# Substitutions in a nanobody designed against HypA

The target was the bacterial hydrogenase maturation nickel metallochaperone HypA.

Target sequence: MHESLLAKDTLDLILQEAKANKASKVLKAKVKIADTEDISIESFKFHLKNYAQGTIAEDMEIEIEFIQIPIVCNDCGNKFYVDSHFYVCENCGSQNTYLGAEEGITIEYIDVDIEEAKL

Starting nanobody binder (numbered sequentially, without an antibody scheme): QVQLQESGGGLVQAGGSLRLSCAASGRTSSINSIGWFRQAPGKEREFVATVDVPINLRVYADFVKGRFTLSRDNAKNMVYLQMNSLKPEDTAVYYCGALLEDVDFTDWRNYDYWGQGTQVTVSS

The predicted pose of the binder on its target:
């Protein structure tokens, strides 16, 4: 399932970074999902919680934000949003455009506890 | 070389709020962690809240208990500490620190650069 694979990859990244920083527990993760991913937030969150069981992230709060990816015109600097992959600048008619933010799933932040901080 | 400048301290009544700012300048791309520490008279500098820059991994001291929130504006090289529900025991000089190495970022002894500090005083 598409959501299951994405959730596993997201959890693996959270755990990798938390463990690299000697975290004892993951308290919260905020995840941004581009609206181009065509996934169910409910399904993604369900799989993420499932994969987190038995890990330091099993009780983490999960916040998910769907975001629209802006399209930016290289010729005039205009930012706009479209429903399709055909990207023509709404201001000047140029096809010289690019995505103004990352597609896919990104982690905005992770909040953790660190047992070593109790020194 | 990195320079840090704190602002936003002051006098506030218990239960009130303050927002501290830390402006970073210089070779800011070398910063691995940036965060807030505080020092009350007669005490060592105490960890408050720190963020690991690469993935925005945030760590808070236990005494914070959700009252403080750390945030960043990467475009402006700013780190903020929003302090809510302030208590008299929060009275201290608050320092912004920058750590260049990937080491224990909750230990003030590892930090490479410090601001001059900003006084926070919470009256009862």
């Amino acid at each position: 399932m598409h959501e299951s694979l994405l959730a596993k990859d997201t959890l693996d990244l959270i755990l990798q970074e938390a463990k690299a920083n000697k975290a004892s527990k993951v308290l919260k993760a905020k995840v941004k999902i581009a609206d181009t991913e065509d996934i169910s937030i409910e399904s993604f969150k369900f799989h993420l919680k499932n994969y987190a069981q038995g890990t330091i992230a099993e009780d983490m709060e999960i916040e998910i934000e769907f975001i629209q990816i802006p399209i930016v015109c290289n010729d005039c600097g205009n930012k706009f949003y479209v429903d399709s992959h055909f990207y023509v600048c709404e201001n000047c008619g140029s096809q010289n455009t690019y995505l103004g933010a990352e597609e896919g799933i990104t982690i905005e932040y992770i909040d953790v506890d660190i047992e070593e901080a109790k020194l | 070389q990195v320079q840090l400048q704190e602002s936003g301290g002051g006098l506030v009544q218990a239960g009130g709020s303050l927002r501290l700012s830390c402006a970073a300048s210089g070779r800011t791309s070398s910063i691995n962690s940036i965060g807030w520490f505080r020092q009350a008279p007669g005490k060592e500098r105490e960890f408050v809240a720190t963020v690991d820059v690469p993935i925005n991994l945030r760590v808070y001291a236990d005494f914070v208990k959700g009252r403080f929130t750390l945030s960043r504006d990467n475009a402006k090289n700013m780190v903020y500490l929003q302090m809510n529900s302030l208590k008299p025991e929060d009275t201290a000089v608050y320092y912004c620190g920058a750590l260049l190495e990937d080491v224990d970022f909750t230990d003030w002894r590892n930090y490479d650069y410090w601001g001059q500090g900003t006084q926070v005083t919470v009256s009862s």

All structures and binding effects were computed rather than measured, and they may be mistaken.

## 1. I55->S + D104->P

I55->S + D104->P in the binder produced looser predicted binding than the starting baseline. In CDR2, I55 had rested against target helix residues L13 and E17, whereas D104 in CDR3 only grazed target L119. The variant could not be placed reliably. Serine offers little nonpolar surface and proline constrains the backbone, so either could have been responsible.

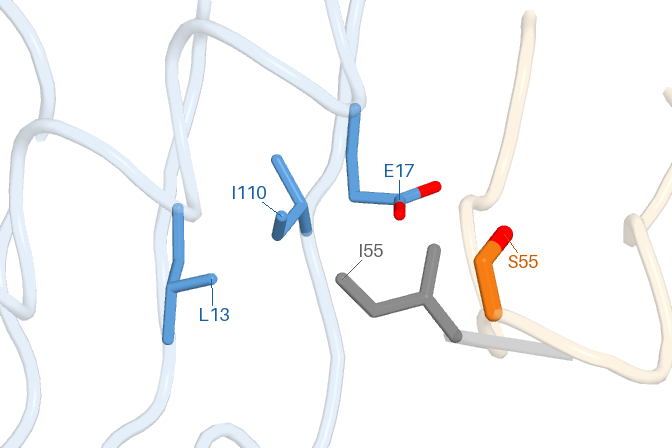
Binder I55->S near target L13, E17 and I110, with the old side chain gray, the new one orange and target residues blue. Each close-up shows one of several predicted models, with close polar atoms joined by dashes; only those that persist from model to model count as bonds in the text.

## 2. F105->Y

F105->Y gave what was likely a much poorer binder than the baseline. The CDR3 phenylalanine had lain against target N21 and I114, and the tyrosine variant had no dependable binding geometry. These contacts did not explain so large an effect from an added hydroxyl.

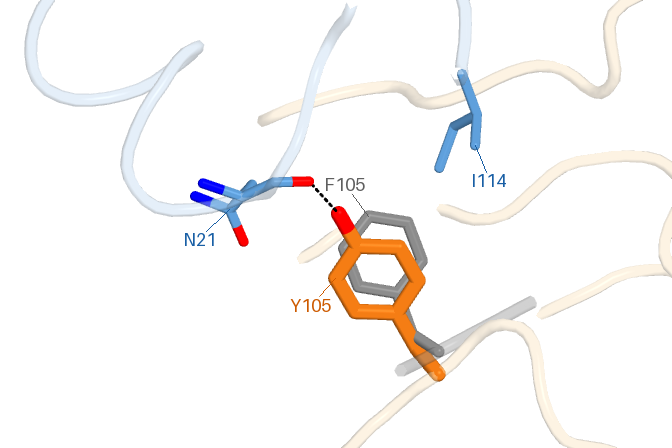
Binder F105->Y with target N21 and I114.

## 3. R58->Y

Following R58->Y, the complex showed severely impaired predicted binding. R58 in CDR2 had engaged a target strand, packing on Y109, forming backbone hydrogen bonds with I110 and V112, and making a salt bridge with D111. The variant's placement was uncertain. Tyrosine can supply the same backbone groups but no positive charge, which suggested that the salt bridge mattered.

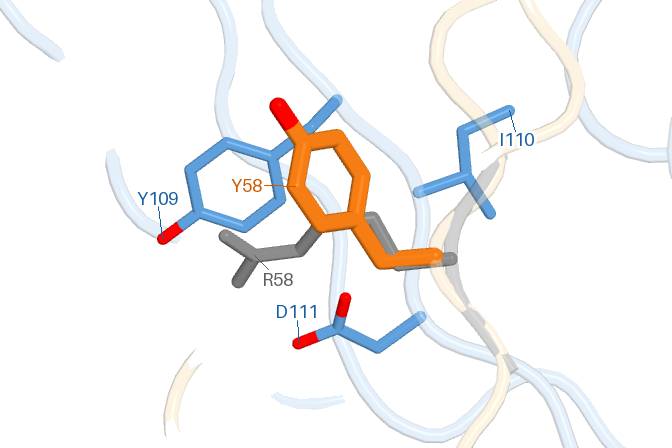
Binder R58->Y, laid onto the earlier design's pose, with target Y109, I110 and D111.

## 4. I55->V + T106->I

According to the prediction, the I55->V + T106->I variant bound about as well as the baseline, which was retained. The shorter V55 kept target E17 but lost L13, and binder F105 lost its contact with target N21. In CDR3, T106 had only brushed target A117, whereas isoleucine packed against E116 and A117. Gains and losses may have cancelled.

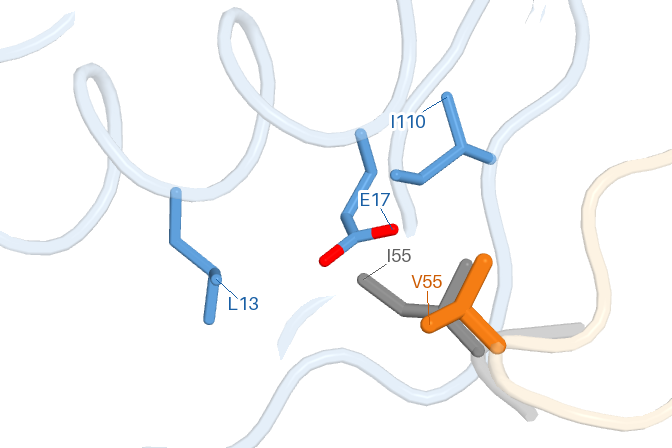
Binder I55->V with target L13, E17 and I110.

## 5. R58->D + D104->N

Compared with the baseline, R58->D + D104->N produced far looser modelled binding, with no reliable docked position. Aspartate replaced the salt-bridge partner of target D111 with a like charge. This seemed a likelier cause than the mild change at peripheral binder position 104, although the substitutions were not separated.

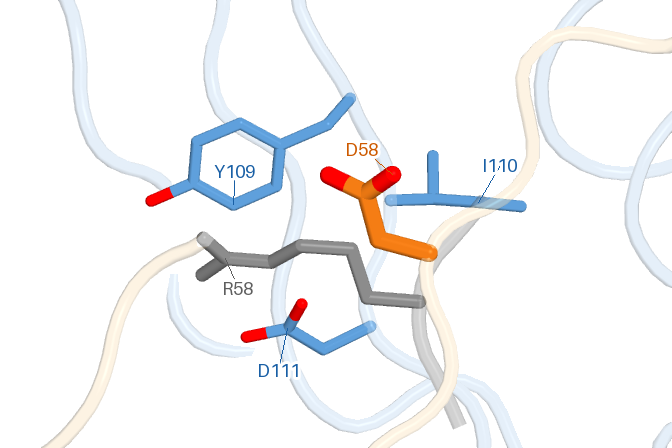
Binder R58->D with target Y109, I110 and D111.

## 6. V59->I

V59->I likely made a poorer binder than the baseline. V59 in CDR2 had contacted target I114, in the loop just past the strand, and the variant's orientation was unresolved. Both side chains are branched and nonpolar, so the site may have lacked room for an extra carbon.

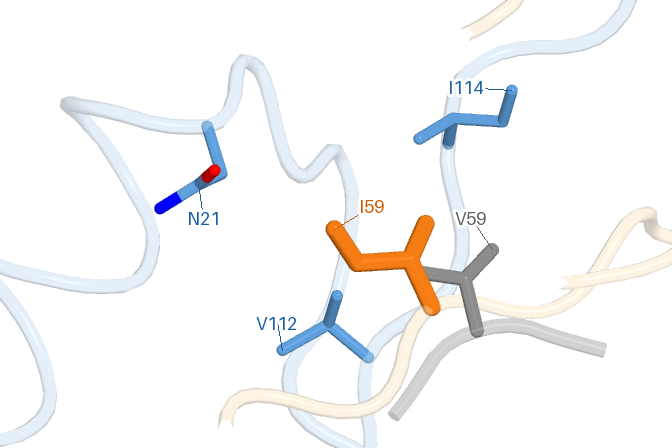
Binder V59->I with target N21, V112 and I114.

## 7. N56->R

After N56->R, the modelled complex showed greatly impaired binding and no trustworthy arrangement. N56 in CDR2 had hydrogen-bonded to the backbone of target E108, leaned on Y109 and paired its own backbone with that of I110. A compact amide probably suited this close approach to the strand better than a long, charged side chain.

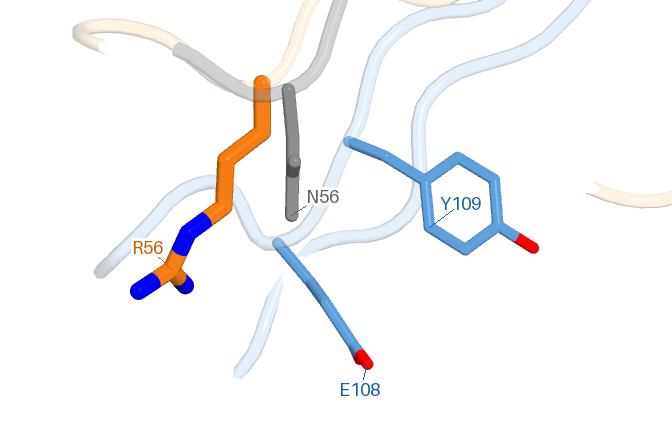
Binder N56->R with target E108 and Y109.

## 8. L57->Y

The L57->Y variant was predicted to bind far worse than the baseline. L57 in CDR2 had sat between target N21 on the helix and V112 on the strand. No convincing complex emerged with tyrosine, whose rigid ring may have been too large for that space.

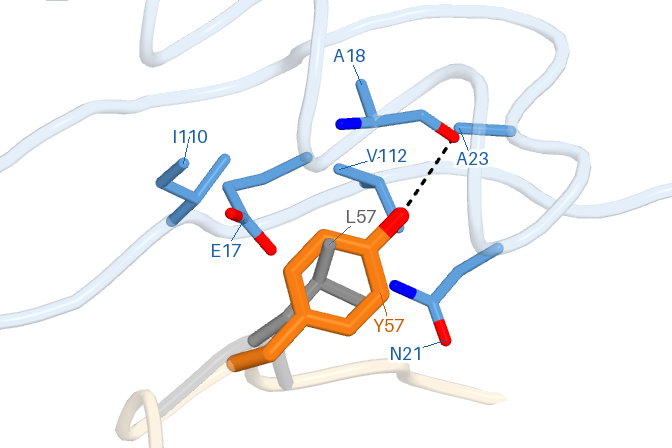
Binder L57->Y with target E17, A18, N21, A23, I110 and V112.

## 9. T106->G

T106->G produced tighter predicted binding, and the variant became the baseline. Threonine had made only marginal contact with target A117, and glycine made no persistent contact. The interface therefore did not explain the gain, although glycine may have let CDR3 settle differently.

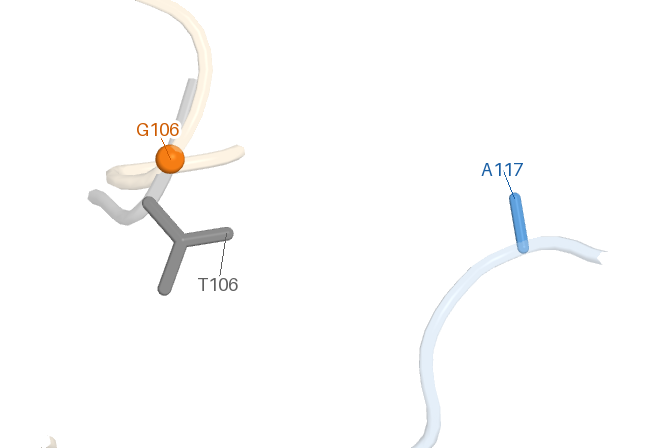
Binder T106->G with target A117.

## 10. D52->S + R58->G

D52->S + R58->G yielded what was likely a far poorer binder than the baseline, and its position on the target was indeterminate. Serine removed a negative CDR2 charge near target E17, in principle a benefit. Glycine, however, removed the side chain that met target Y109 and D111 and probably loosened the paired backbone, plausibly outweighing any relief.

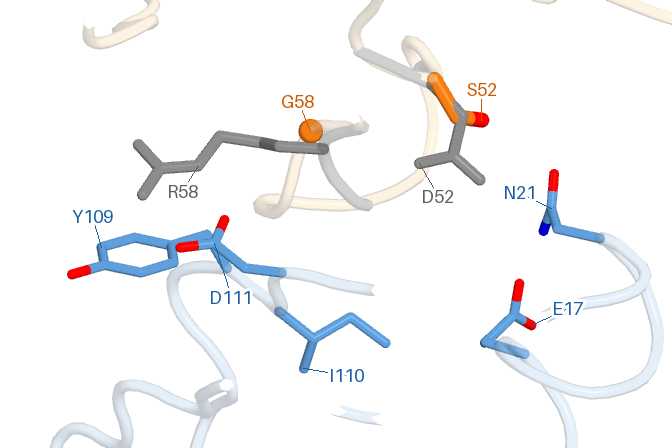
Binder D52->S + R58->G, laid onto the earlier design's pose, with target E17, N21, Y109, I110 and D111.

## 11. S33->R + I55->V

Following S33->R + I55->V, the complex showed improved predicted binding, and both substitutions were carried forward. S33 in CDR1 had made no lasting contact, whereas the longer arginine reached target N21 and hydrogen-bonded to it. V55 retained target E17 but gave up L13 and I107. The new bond was a plausible source of the gain, but this trial did not isolate it.

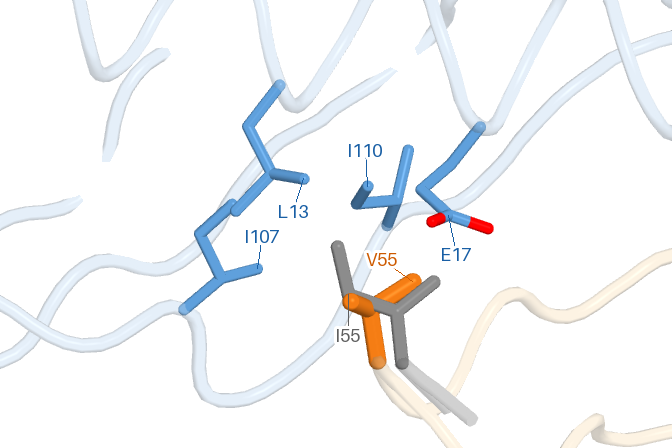
Binder I55->V with target L13, E17, I107 and I110.

## 12. N56->R + R58->W

According to the prediction, the N56->R + R58->W variant bound much worse than the baseline. It could not be docked with confidence. Both residues pairing with the target strand had been replaced, removing the amide near target E108 and the charge opposite D111. N56->R alone had caused a large predicted loss in trial 7, so tryptophan's share was unknown.

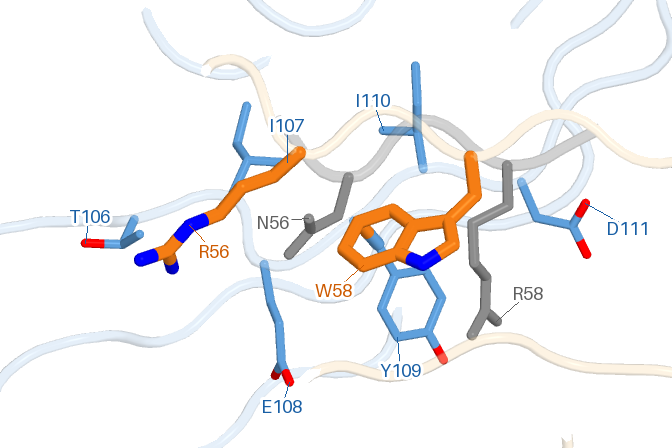
Binder N56->R + R58->W with target T106, I107, E108, Y109, I110 and D111.

## 13. G106->T

G106->T produced modelled binding equivalent to the baseline, and glycine was kept. G106 had skimmed target L119, while threonine lightly touched I114, K118 and L119. Binder framework residue D62 also ceased to lie near the like-charged target E116. Since this reversal did not undo the gain of trial 9, glycine's advantage appeared uncertain or dependent on the surrounding sequence.

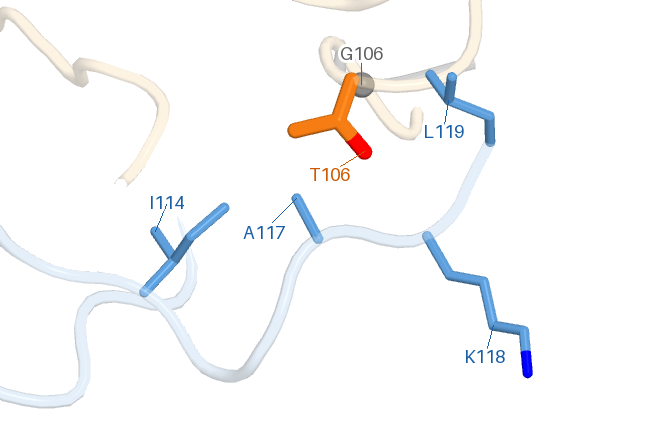
Binder G106->T with target I114, A117, K118 and L119.

## 14. D52->N + R58->Y

D52->N + R58->Y likely made a much poorer binder than the baseline, with no well-defined binding mode. Asparagine removed the like charge near target E17, but tyrosine again removed the salt bridge to target D111. The result resembled R58->Y alone in trial 3, so neutralizing binder position 52 evidently did not compensate.

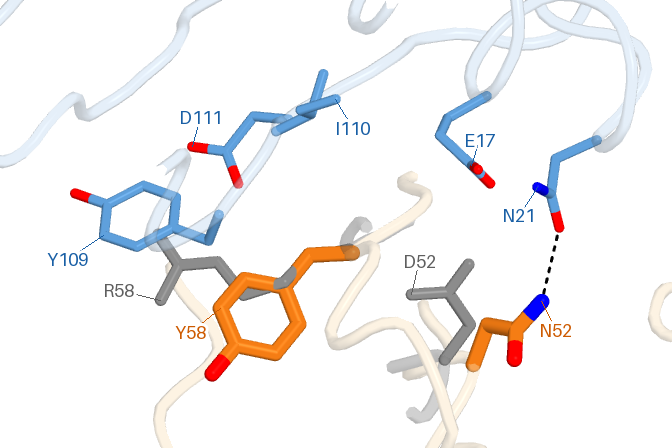
Binder D52->N + R58->Y with target E17, N21, Y109, I110 and D111.

## 15. F105->Y

After F105->Y, the complex showed essentially unchanged predicted binding, and phenylalanine stayed. Tyrosine preserved the contact with target I114 and added both packing and a hydrogen bond to the backbone at target N21, without net benefit. The contrast with trial 2 suggested that the intervening substitutions had made the design more tolerant of the hydroxyl.

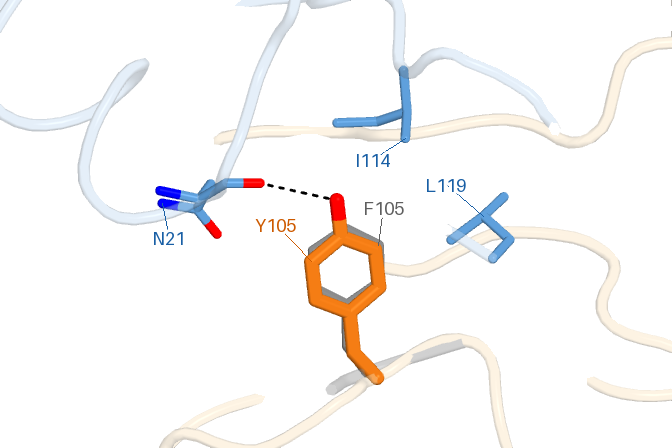
Binder F105->Y with target N21, I114 and L119.

## 16. L57->I

The L57->I variant was predicted to bind no differently from the baseline and was not adopted. Isoleucine, like leucine, packed against target E17, N21, I110 and V112, consistent with a site suited to aliphatic side chains of this size. Binder D52 and D62 no longer lay close to the like charges of target E17 and E116, respectively, but this brought no evident advantage.

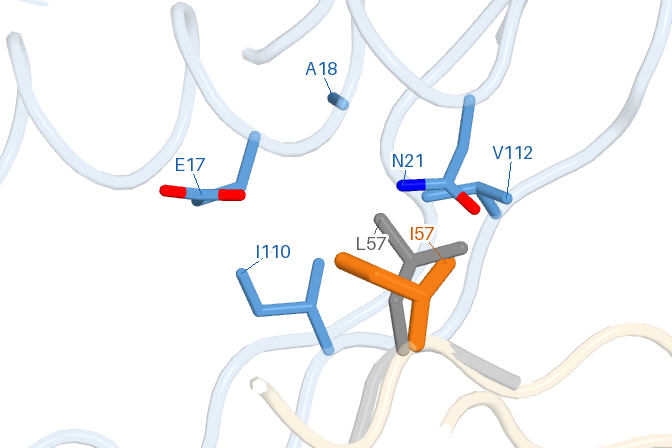
Binder L57->I with target E17, A18, N21, I110 and V112.

## 17. R33->N

Relative to the baseline, R33->N produced looser predicted binding. The hydrogen bond to target N21 disappeared, and asparagine found no stable partner. Like the original serine, it was polar but probably too short to reach. This single substitution supported a contribution from arginine to the gain in trial 11.

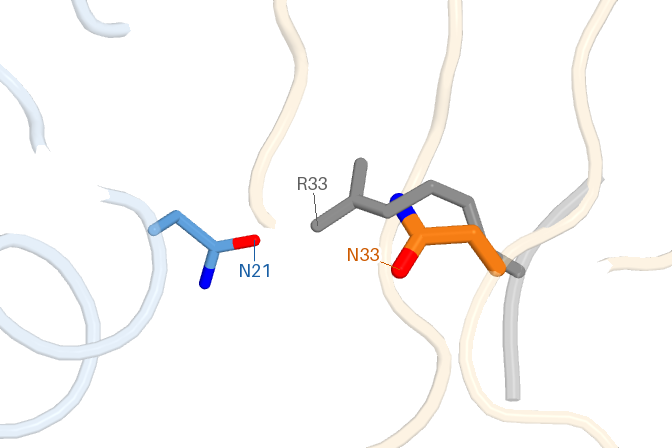
Binder R33->N with target N21.

## 18. V55->L

V55->L gave what was likely a better binder than the baseline, and it was retained. Valine had contacted only target E17, whereas leucine reached L13, E17, I107 and I110, apparently filling the largely nonpolar space between helix and strand. Binder D52 also gained a hydrogen bond to target N21, and binder D62 was no longer close to target E116.

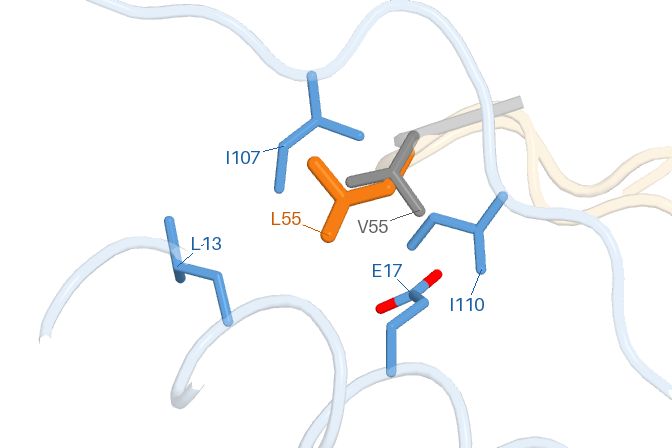
Binder V55->L with target L13, E17, I107 and I110.

## Final design and target preferences

The best design came from trial 18 and differed from the start by S33->R + I55->L + T106->G. It was predicted to bind far better than the starting nanobody, with a confidently modelled interface.

Final binder sequence: QVQLQESGGGLVQAGGSLRLSCAASGRTSSINRIGWFRQAPGKEREFVATVDVPLNLRVYADFVKGRFTLSRDNAKNMVYLQMNSLKPEDTAVYYCGALLEDVDFGDWRNYDYWGQGTQVTVSS

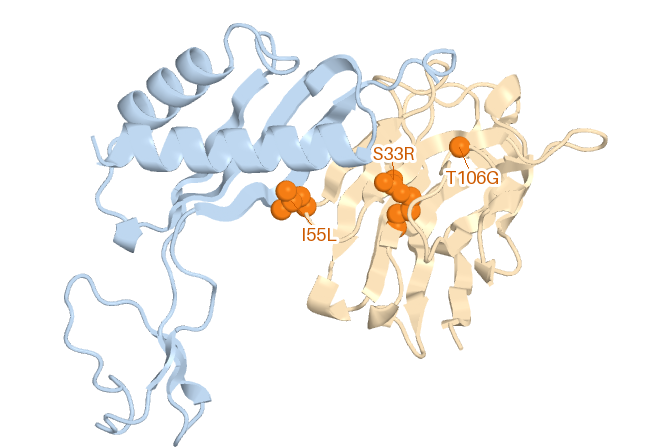
The final complex, with the target pale blue, the binder pale orange and side chains differing from the start as orange spheres.

The predictions favored an interface carried by CDR2, with its backbone paired to target I110 and V112. Along that strand, they favored a compact asparagine at binder position 56, bonded to the backbone of target E108, and arginine at 58, opposite target D111. Between helix and strand, they favored aliphatic side chains: leucine at binder position 55 and leucine or isoleucine at 57. At the margins, they favored a long hydrogen-bond donor, arginine, at binder position 33 to reach target N21, and a small valine at 59 against target I114. Binder F105 also covered I114, with tyrosine tolerated only in a later background, while the preference for glycine at 106 was inconsistent.

The changes to avoid, by these predictions, were replacing binder R58, shortening R33, and adding bulk at positions 56, 57 or 59. Binder D52 and D62 remained near the like charges of target E17 and D113, but neither was substituted alone, so the value of removing those charges was unresolved.